The target is an OmpH family outer membrane protein from a Deltaproteobacteria bacterium.

Target sequence: MRDRVTGGKSGRRARVALGLAAIVVGLGAARPAAAEQKIAVIDMQRALNECDAGKRAKEQVKAKFERSQNQLKKQRDDLDRLKGDYERKATVLKEEERRNLEKDLESRGLEFKRKYEDFQRELKETDAELTKSIVEELYGLVRDYGEKHGYTLVLEASSGALLYNDKTVDVTDEIVKLHNASAHKEASKRSLDKE

Starting nanobody, numbered sequentially along the chain: QVQLQESGGGLVQAGGSLRLSCAASGIDIMMNDVAWYRQTPGKQRERIAIITLGGRIEYVDSVKGRFTISRDDAKNTMYLQMNSLIPEDTAVYYCNLKRKLRLVNFNFWGRGTQVTVSS

Predicted starting complex, target first:
């Protein structure tokens, strides 16, 4: 009795009409052909996360993030050691030596900040590029799926406007399966195209 | 397993200071958004301070100038220094670690620590 997708509550008998619809006067109870409205819901973020291409892209971004963190940690550790040396030696160093150490600290700090910003930008760009390609493919599949199966409307679950849906209207798993099948077919075609 | 654990809460008189700590385990805080939130009974949880991925620091007006968020990546810990406390600061304080990349997106919360400011 999960009937959010019914087009109303039952579209099976709407076409029988019998010519009696005009008799009921209450007319509001009649179920026209509009009871055949078919609505689906897609969770695009879940589809992105669960499809094979999305999983591979996720691992790429994770690996890149971890490499960036490790490089920054090494630079931070070097800065901390140099700062410790300065603090231990500042009052006994000759003025020229102290100023050289201060300049080295400043230079390394600026390089760290620059590298931090570069890695942040690169990660955002990589995430956006990988996401864009996959999401565009998923949108195409949703459109084709909706047309093939006679859906009137497909709603995005993660938009914030959707407060409730029955699991039976959720087509996310089917779209993931279609995307995975399409990707395998495309990979096989590319292998054959290599002379 | 990611865990965030707050400490340093408690009872303090108005005008006093507290330093909250949040130790992270199972995840590295470097290059992630770190934030402090607070919640009073019957109200929505409010973000009061954040260090964004880019290093930008933002505060809500009600705490600006009194609270300071910081981080120590070597200790994998974030901090909130709270000065000039007033009774309106009484709340449960939560640390938050967030990454907003579309492919790698998470939002982790601490269990919260009570701060009570008596007049």
């Amino acid at each position: 009795m999960r009937d959010r997708v019914t087009g109303g509550k039952s579209g099976r008998r709407a076409r029988v009409a019998l010519g009696l619809a005009a008799i009921v006067v209450g007319l509001g109870a009649a179920r026209p052909a509009a009871a055949e409205q078919k609505i689906a819901v897609i969770d695009m973020q879940r589809a992105l996360n669960e499809c094979d291409a999305g999983k591979r892209a996720k691992e790429q971004v994770k690996a890149k993030f971890e490499r960036s963190q490790n490089q920054l940690k090494k630079q931070r550790d070097d800065l901390d050691r140099l700062k410790g040396d300065y603090e231990r030696k500042a009052t006994v160093l000759k003025e020229e030596e102290r100023r050289n150490l201060e300049k080295d600290l400043e230079s390394r700090g600026l390089e760290f900040k620059r590298k931090y910003e570069d890695f942040q930008r690169e990660l955002k760009e990589t995430d956006a590029e990988l996401t864009k390609s996959i999401v565009e493919e998923l949108y195409g599949l949703v459109r084709d799926y909706g047309e093939k199966h006679g859906y009137t409307l497909v709603l995005e679950a993660s938009s914030g406007a959707l407060l409730y849906n029955d699991k039976t209207v959720d087509v996310t798993d089917e779209i993931v399966k279609l995307h995975n099948a399409s990707a395998h077919k495309e990979a096989s075609k590319r292998s054959l195209d290599k002379e | 397993q990611v865990q965030l654990q707050e400490s340093g809460g408690g009872l303090v008189q108005a005008g006093g200071s507290l330093r909250l700590s949040c130790a992270a385990s199972g995840i590295d805080i470097m290059m992630n958004d770190v934030a402090w939130y607070r919640q009073t009974p019957g109200k929505q949880r409010e973000r009061i301070a954040i260090i964004t991925l880019g290093g930008r620091i933002e505060y809500v007006d009600s705490v600006k100038g009194r609270f300071t968020i910081s981080r120590d990546d070597a200790k994998n810990t974030m901090y909130l220094q709270m000065n000039s406390l007033i009774p309106e600061d009484t709340a449960v304080y939560y640390c938050n670690l967030k990454r907003k990349l579309r492919l790698v997106n998470f939002n982790f919360w601490g269990r919260g620590t009570q701060v009570t400011v008596s007049s």

Every structure and binding effect described here is a computational prediction, not a measurement.

What is L103G, in the binder's CDR3, likely to do to binding?

Prediction: Diminish it greatly. L103 packs against target L48, A57, V61, D127 and L130, and its backbone hydrogen-bonds to D127. With glycine, no reliable pose emerges, probably because this largely hydrophobic patch is left unfilled. The starting design remains the template.

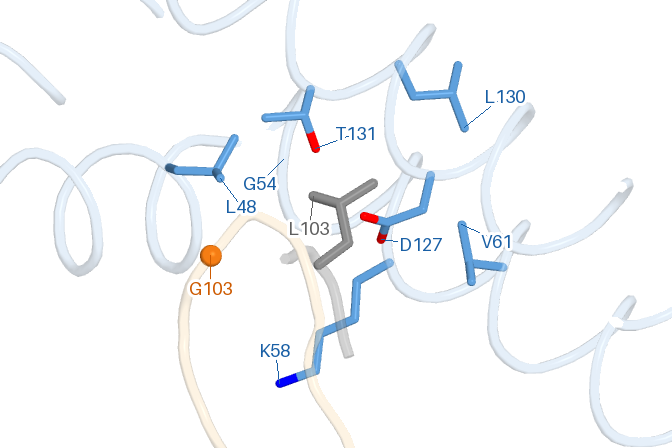
L103G overlaid on the earlier pose near L48, V61, D127 and L130, with the old side chain gray, the new residue orange and target residues blue. Throughout, dashed lines are the polar contacts of just the one model drawn; some don't hold up in repeat predictions, and the text doesn't count them.

Is L101H, also in CDR3, a neutral change for binding?

Prediction: No, it is strongly detrimental. Leucine lies against target L123, K124 and D127, whereas the histidine variant cannot be placed with confidence. A rigid, polar ring may fit this spot poorly.

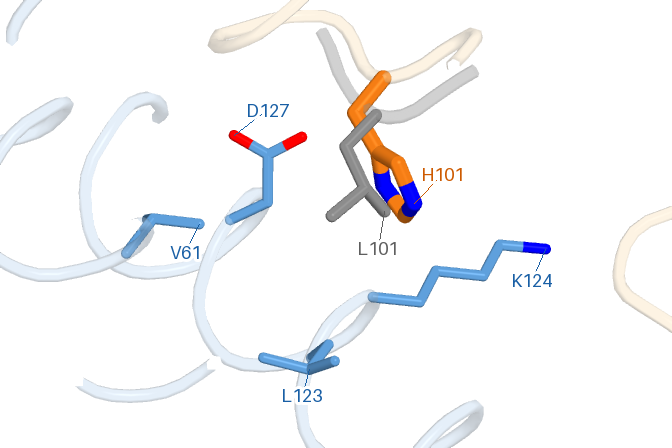
L101H with target L123, K124 and D127.

Is the CDR3 substitution R99I deleterious to binding?

Prediction: Yes, deleterious. Arginine rests on target F65, and with isoleucine the pose becomes uncertain. A short, branched side chain may lack the reach or polarity needed here.

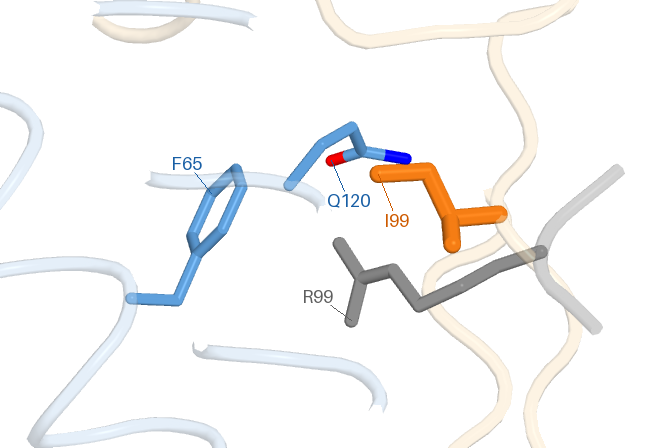
R99I with target F65 and Q120.

Categorise L101F with R102M: affinity-enhancing, affinity-reducing or affinity-neutral?

Prediction: Sharply affinity-reducing. Binder R102 hydrogen-bonds to target Q45 and D127 through its backbone, bonds again to Q45, and touches L48 and T131. Methionine removes its charge while phenylalanine enlarges its neighbour. No dependable pose results, and either substitution could be responsible.

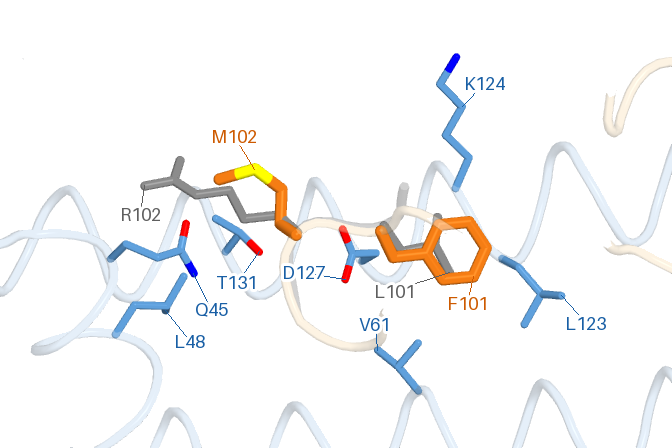
L101F and R102M with target Q45, L48, L123, D127 and T131.

Would a variant with D28L and M30I in CDR1 outcompete the template?

Prediction: Yes, plausibly by a wide margin. L28 gives up aspartate's salt bridge to target K73 but still packs against Q69 and K73, and gains a backbone hydrogen bond to Q69. Binder residue 30 moves from target Q69 and L72 to F112 and Y116, with a backbone bond to Y116. That aromatic surface plausibly suits isoleucine, though neither substitution is tested alone. Binder R99 also leaves target F65 to hydrogen-bond with Q120. This variant becomes the template.

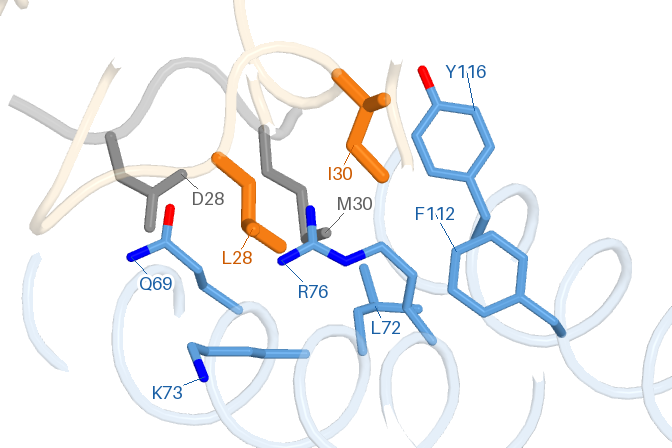
D28L and M30I with target Q69, K73, F112 and Y116.

Judge L28Y and I30N with L53F in CDR2: does binding drop?

Prediction: Yes, steeply. Y28 leaves target Q69 and K73 for F112 and Y116, while N30 only grazes Y116. F53, replacing a peripheral leucine, finds no lasting contact. Binder M31 also loses target F65 and L72, so disturbed CDR1 packing is a possible cause.

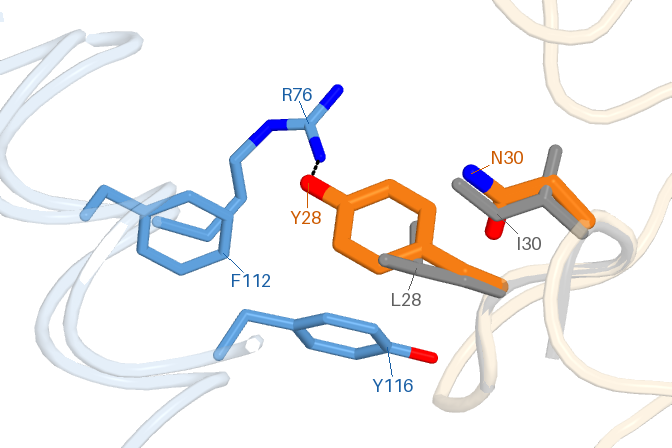
L28Y and I30N near target F112 and Y116, with the old binder overlaid on the new pose.

What is L101Y likely to do to binding?

Prediction: Diminish it greatly. Tyrosine keeps leucine's contacts with target K124 and D127 and adds L123. However, binder R99 loses its hydrogen bond to Q120, R102 loses one to Q45, and L103 stops packing against D127. The ring seems to unsettle the surrounding loop.

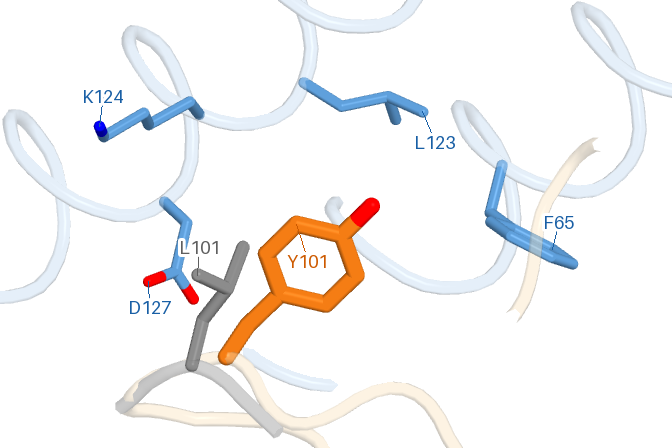
L101Y with target L123, K124 and D127.

Is combining L101Y, L103V and F106Y, all in CDR3, neutral for binding?

Prediction: No, it is strongly detrimental. Y101 retains only target D127. V103 stays on L48, A57 and V61 but loses the backbone bond to D127, and Y106 lets go of K62 and F65. Since L101Y is costly alone, this says little about the other substitutions.

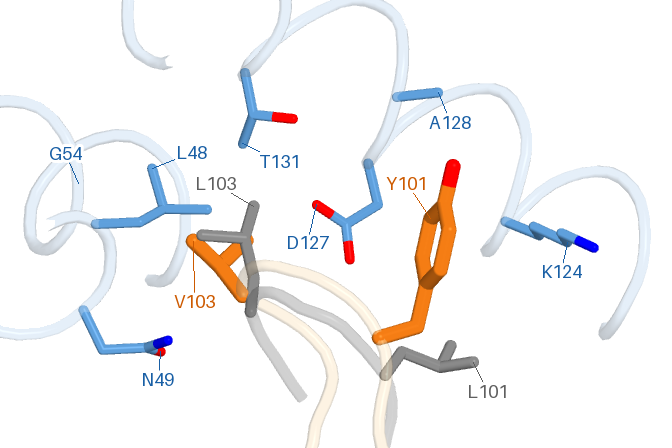
L101Y and L103V with target L48, K124, D127 and T131.

Are R99K, R102N and F106Y together deleterious to binding?

Prediction: Yes, deleterious. K99 preserves the bond to target Q120 and adds packing on F65 and L123. N102 keeps its backbone bonds, trades the additional Q45 bond for one to D127, and loses L48. Y106 scarcely reaches F65. Lost backbone bonds from binder I30 to target Y116 and from binder V104 to target D127 may contribute.

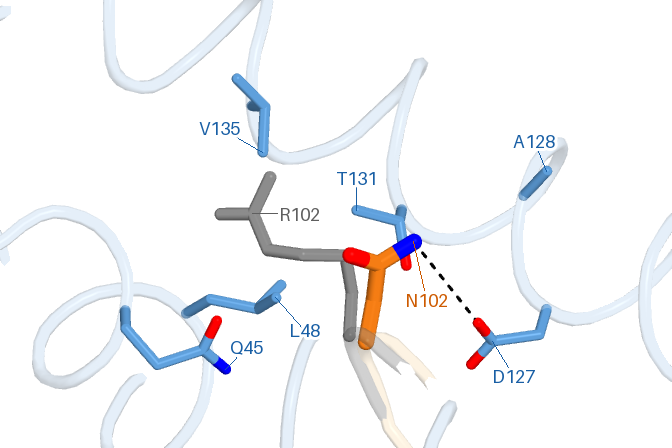
R102N with target Q45, L48, D127 and T131.

Categorise F106Y alone: affinity-enhancing, affinity-reducing or affinity-neutral?

Prediction: Affinity-enhancing. Tyrosine keeps phenylalanine's packing against target F65 but loses K62, and some contacts elsewhere disappear, so the contacts do not explain the gain. A useful substitution can evidently be masked by its companions. F106Y joins the template.

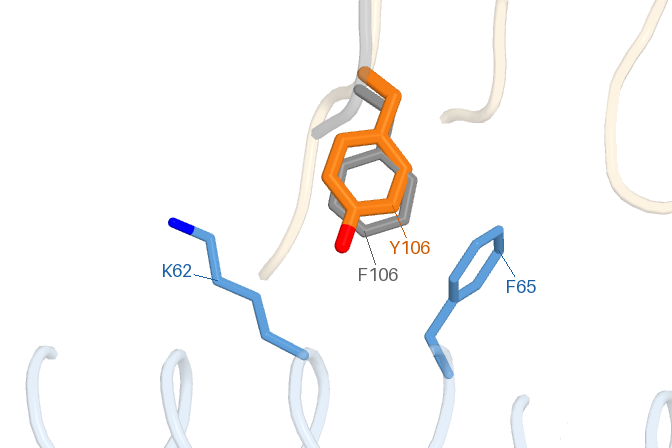
F106Y with target K62 and F65.

Would a variant with L28E, M31F and L53Q outcompete the template?

Prediction: No, plausibly it would lose. E28 forms a salt bridge with target R76 but drops its backbone bond to Q69. F31 exchanges methionine's contact with F65 for Q69, L72, Y116 and F119, and Q53 hydrogen-bonds to Q120. These new contacts look attractive, and no single substitution can be blamed.

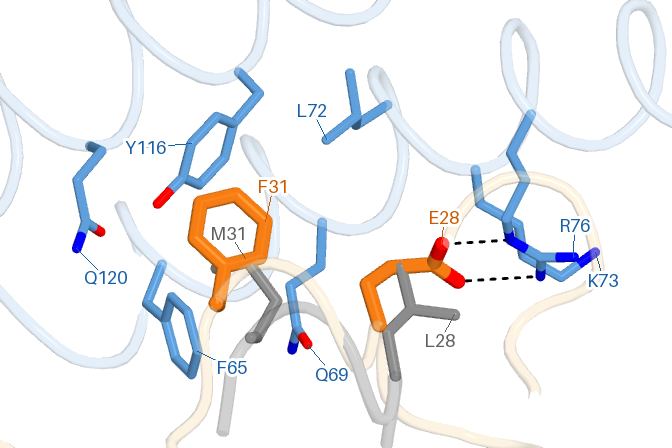
L28E and M31F with target Q69, L72, R76 and Y116.

Judge R99L, L101Y and L103W together: does binding drop?

Prediction: Yes, steeply. No trustworthy pose remains. Leucine's side chain cannot reproduce arginine's hydrogen bond to target Q120, tyrosine at 101 is already unfavourable, and tryptophan may crowd the patch around target L48, A57 and V61.

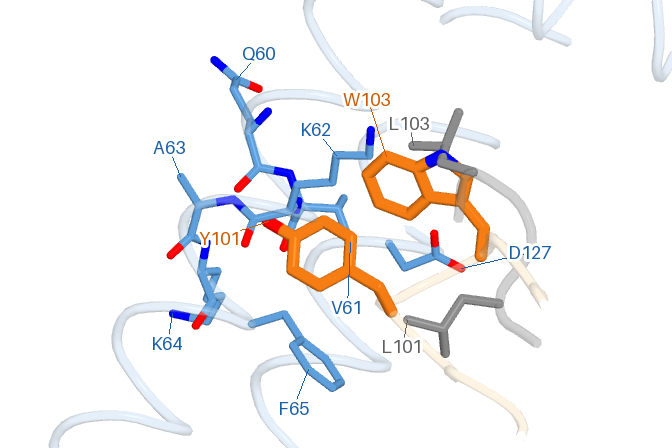
L101Y and L103W overlaid on the earlier pose, near target V61, F65 and D127.

What are L103F, V104W and Y106I, all in CDR3, likely to do to binding?

Prediction: Diminish it. The pose shifts. F103 loses its backbone bond to target D127, bonding instead to Q45 and N49. W104 leaves V61 and K62 for the area around L48 and A57, formerly held by binder L103, while I106 covers V61, K62 and F65. The added bulk may push the loop out of register.

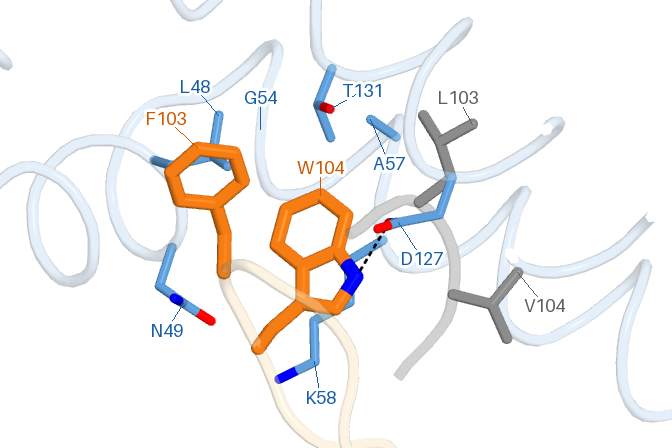
L103F and V104W near target L48, N49, A57 and D127, with the old binder overlaid on the new pose.

Are L28E and N32F in CDR1, together with R102S, neutral for binding?

Prediction: No, they are beneficial. This time E28 forms the salt bridge to target R76 while keeping the backbone bond to Q69. F32 packs against F65, which asparagine only brushed. S102 preserves the backbone bonds to Q45 and D127 and the contact with T131, suggesting that arginine's side chain is dispensable here. The credit cannot be divided, and all three enter the template.

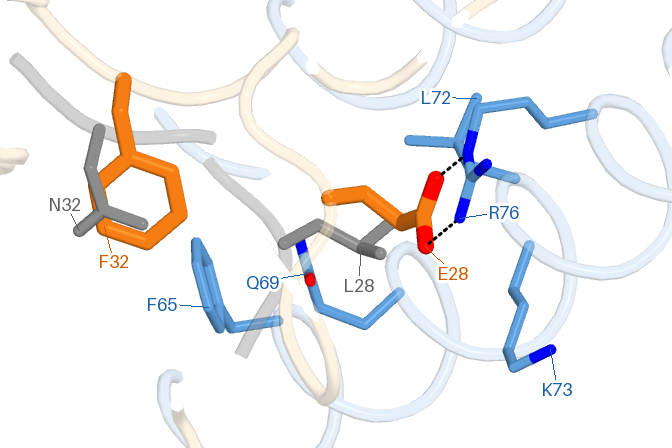
L28E and N32F with target F65, Q69, K73 and R76.

Is Y106R deleterious to binding?

Prediction: Yes, deleterious. Tyrosine packs against target F65, whereas arginine hardly meets it. Losing ring-to-ring contact is a likely reason, and a positive charge near target K62 may add to the cost.

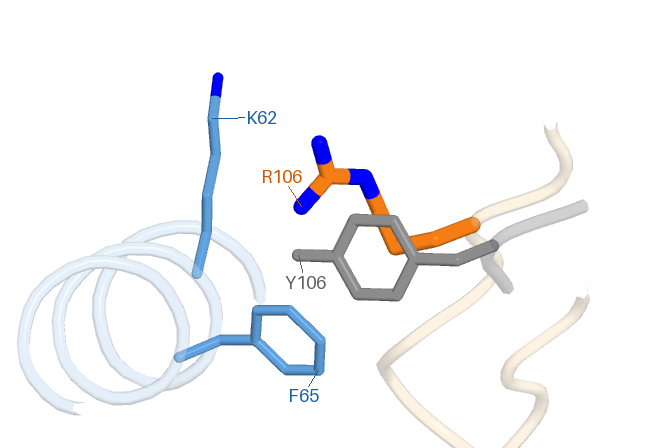
Y106R with target K62 and F65.

Categorise L53F with R99Y: affinity-enhancing, affinity-reducing or affinity-neutral?

Prediction: Roughly affinity-neutral. F53 packs against target Y116 and Q120, which leucine only skimmed. Y99 keeps the hydrogen bond to Q120 and adds packing on F65, but binder M31 loses F65. Gains and losses may cancel, and the template is unchanged.

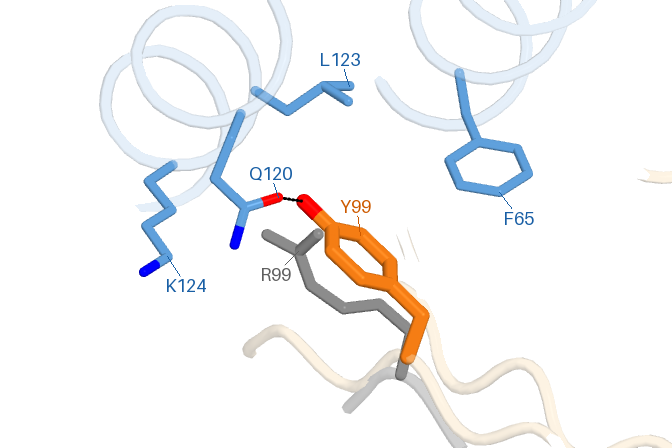
R99Y with target F65 and Q120.

The best design carries D28E, M30I, N32F, R102S and F106Y, and is predicted to bind far better than the starting nanobody, with a confidently modelled interface.

Final sequence: QVQLQESGGGLVQAGGSLRLSCAASGIEIIMFDVAWYRQTPGKQRERIAIITLGGRIEYVDSVKGRFTISRDDAKNTMYLQMNSLIPEDTAVYYCNLKRKLSLVNYNFWGRGTQVTVSS

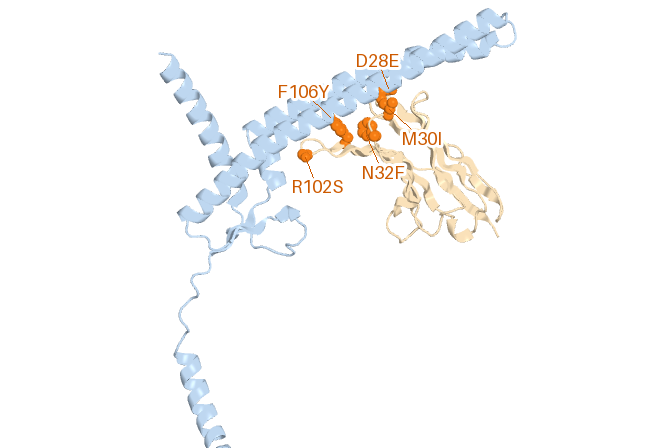
The final complex, with the target pale blue, the binder pale orange and side chains that differ from the start as orange spheres.

Against this helical target surface, the predictions favour a CDR3 anchored by leucines: L103 on target L48, A57 and V61, and L101 on target L123 and D127. Binder residues 102 and 103 supply backbone hydrogen bonds around target Q45 and D127, and serine suffices at 102. Position 99 appears to suit a long side chain able to hydrogen-bond to target Q120, while 106 does best with tyrosine against target F65.

In CDR1, the favoured combination places E28 beside target Q69 and R76, I30 on F112 and Y116, M31 among F65, L72, Y116 and F119, and F32 on F65. Support for these residues comes from combined substitutions and modelled contacts, so their individual value is less certain.

The predictions argue against rings at binder position 101, glycine at 103, isoleucine at 99 and arginine at 106. Bulky aromatics at 103 and 104 also fare poorly, though they are tried only in combinations. Extra contacts alone do not assure better predicted binding, particularly when existing backbone hydrogen bonds are lost.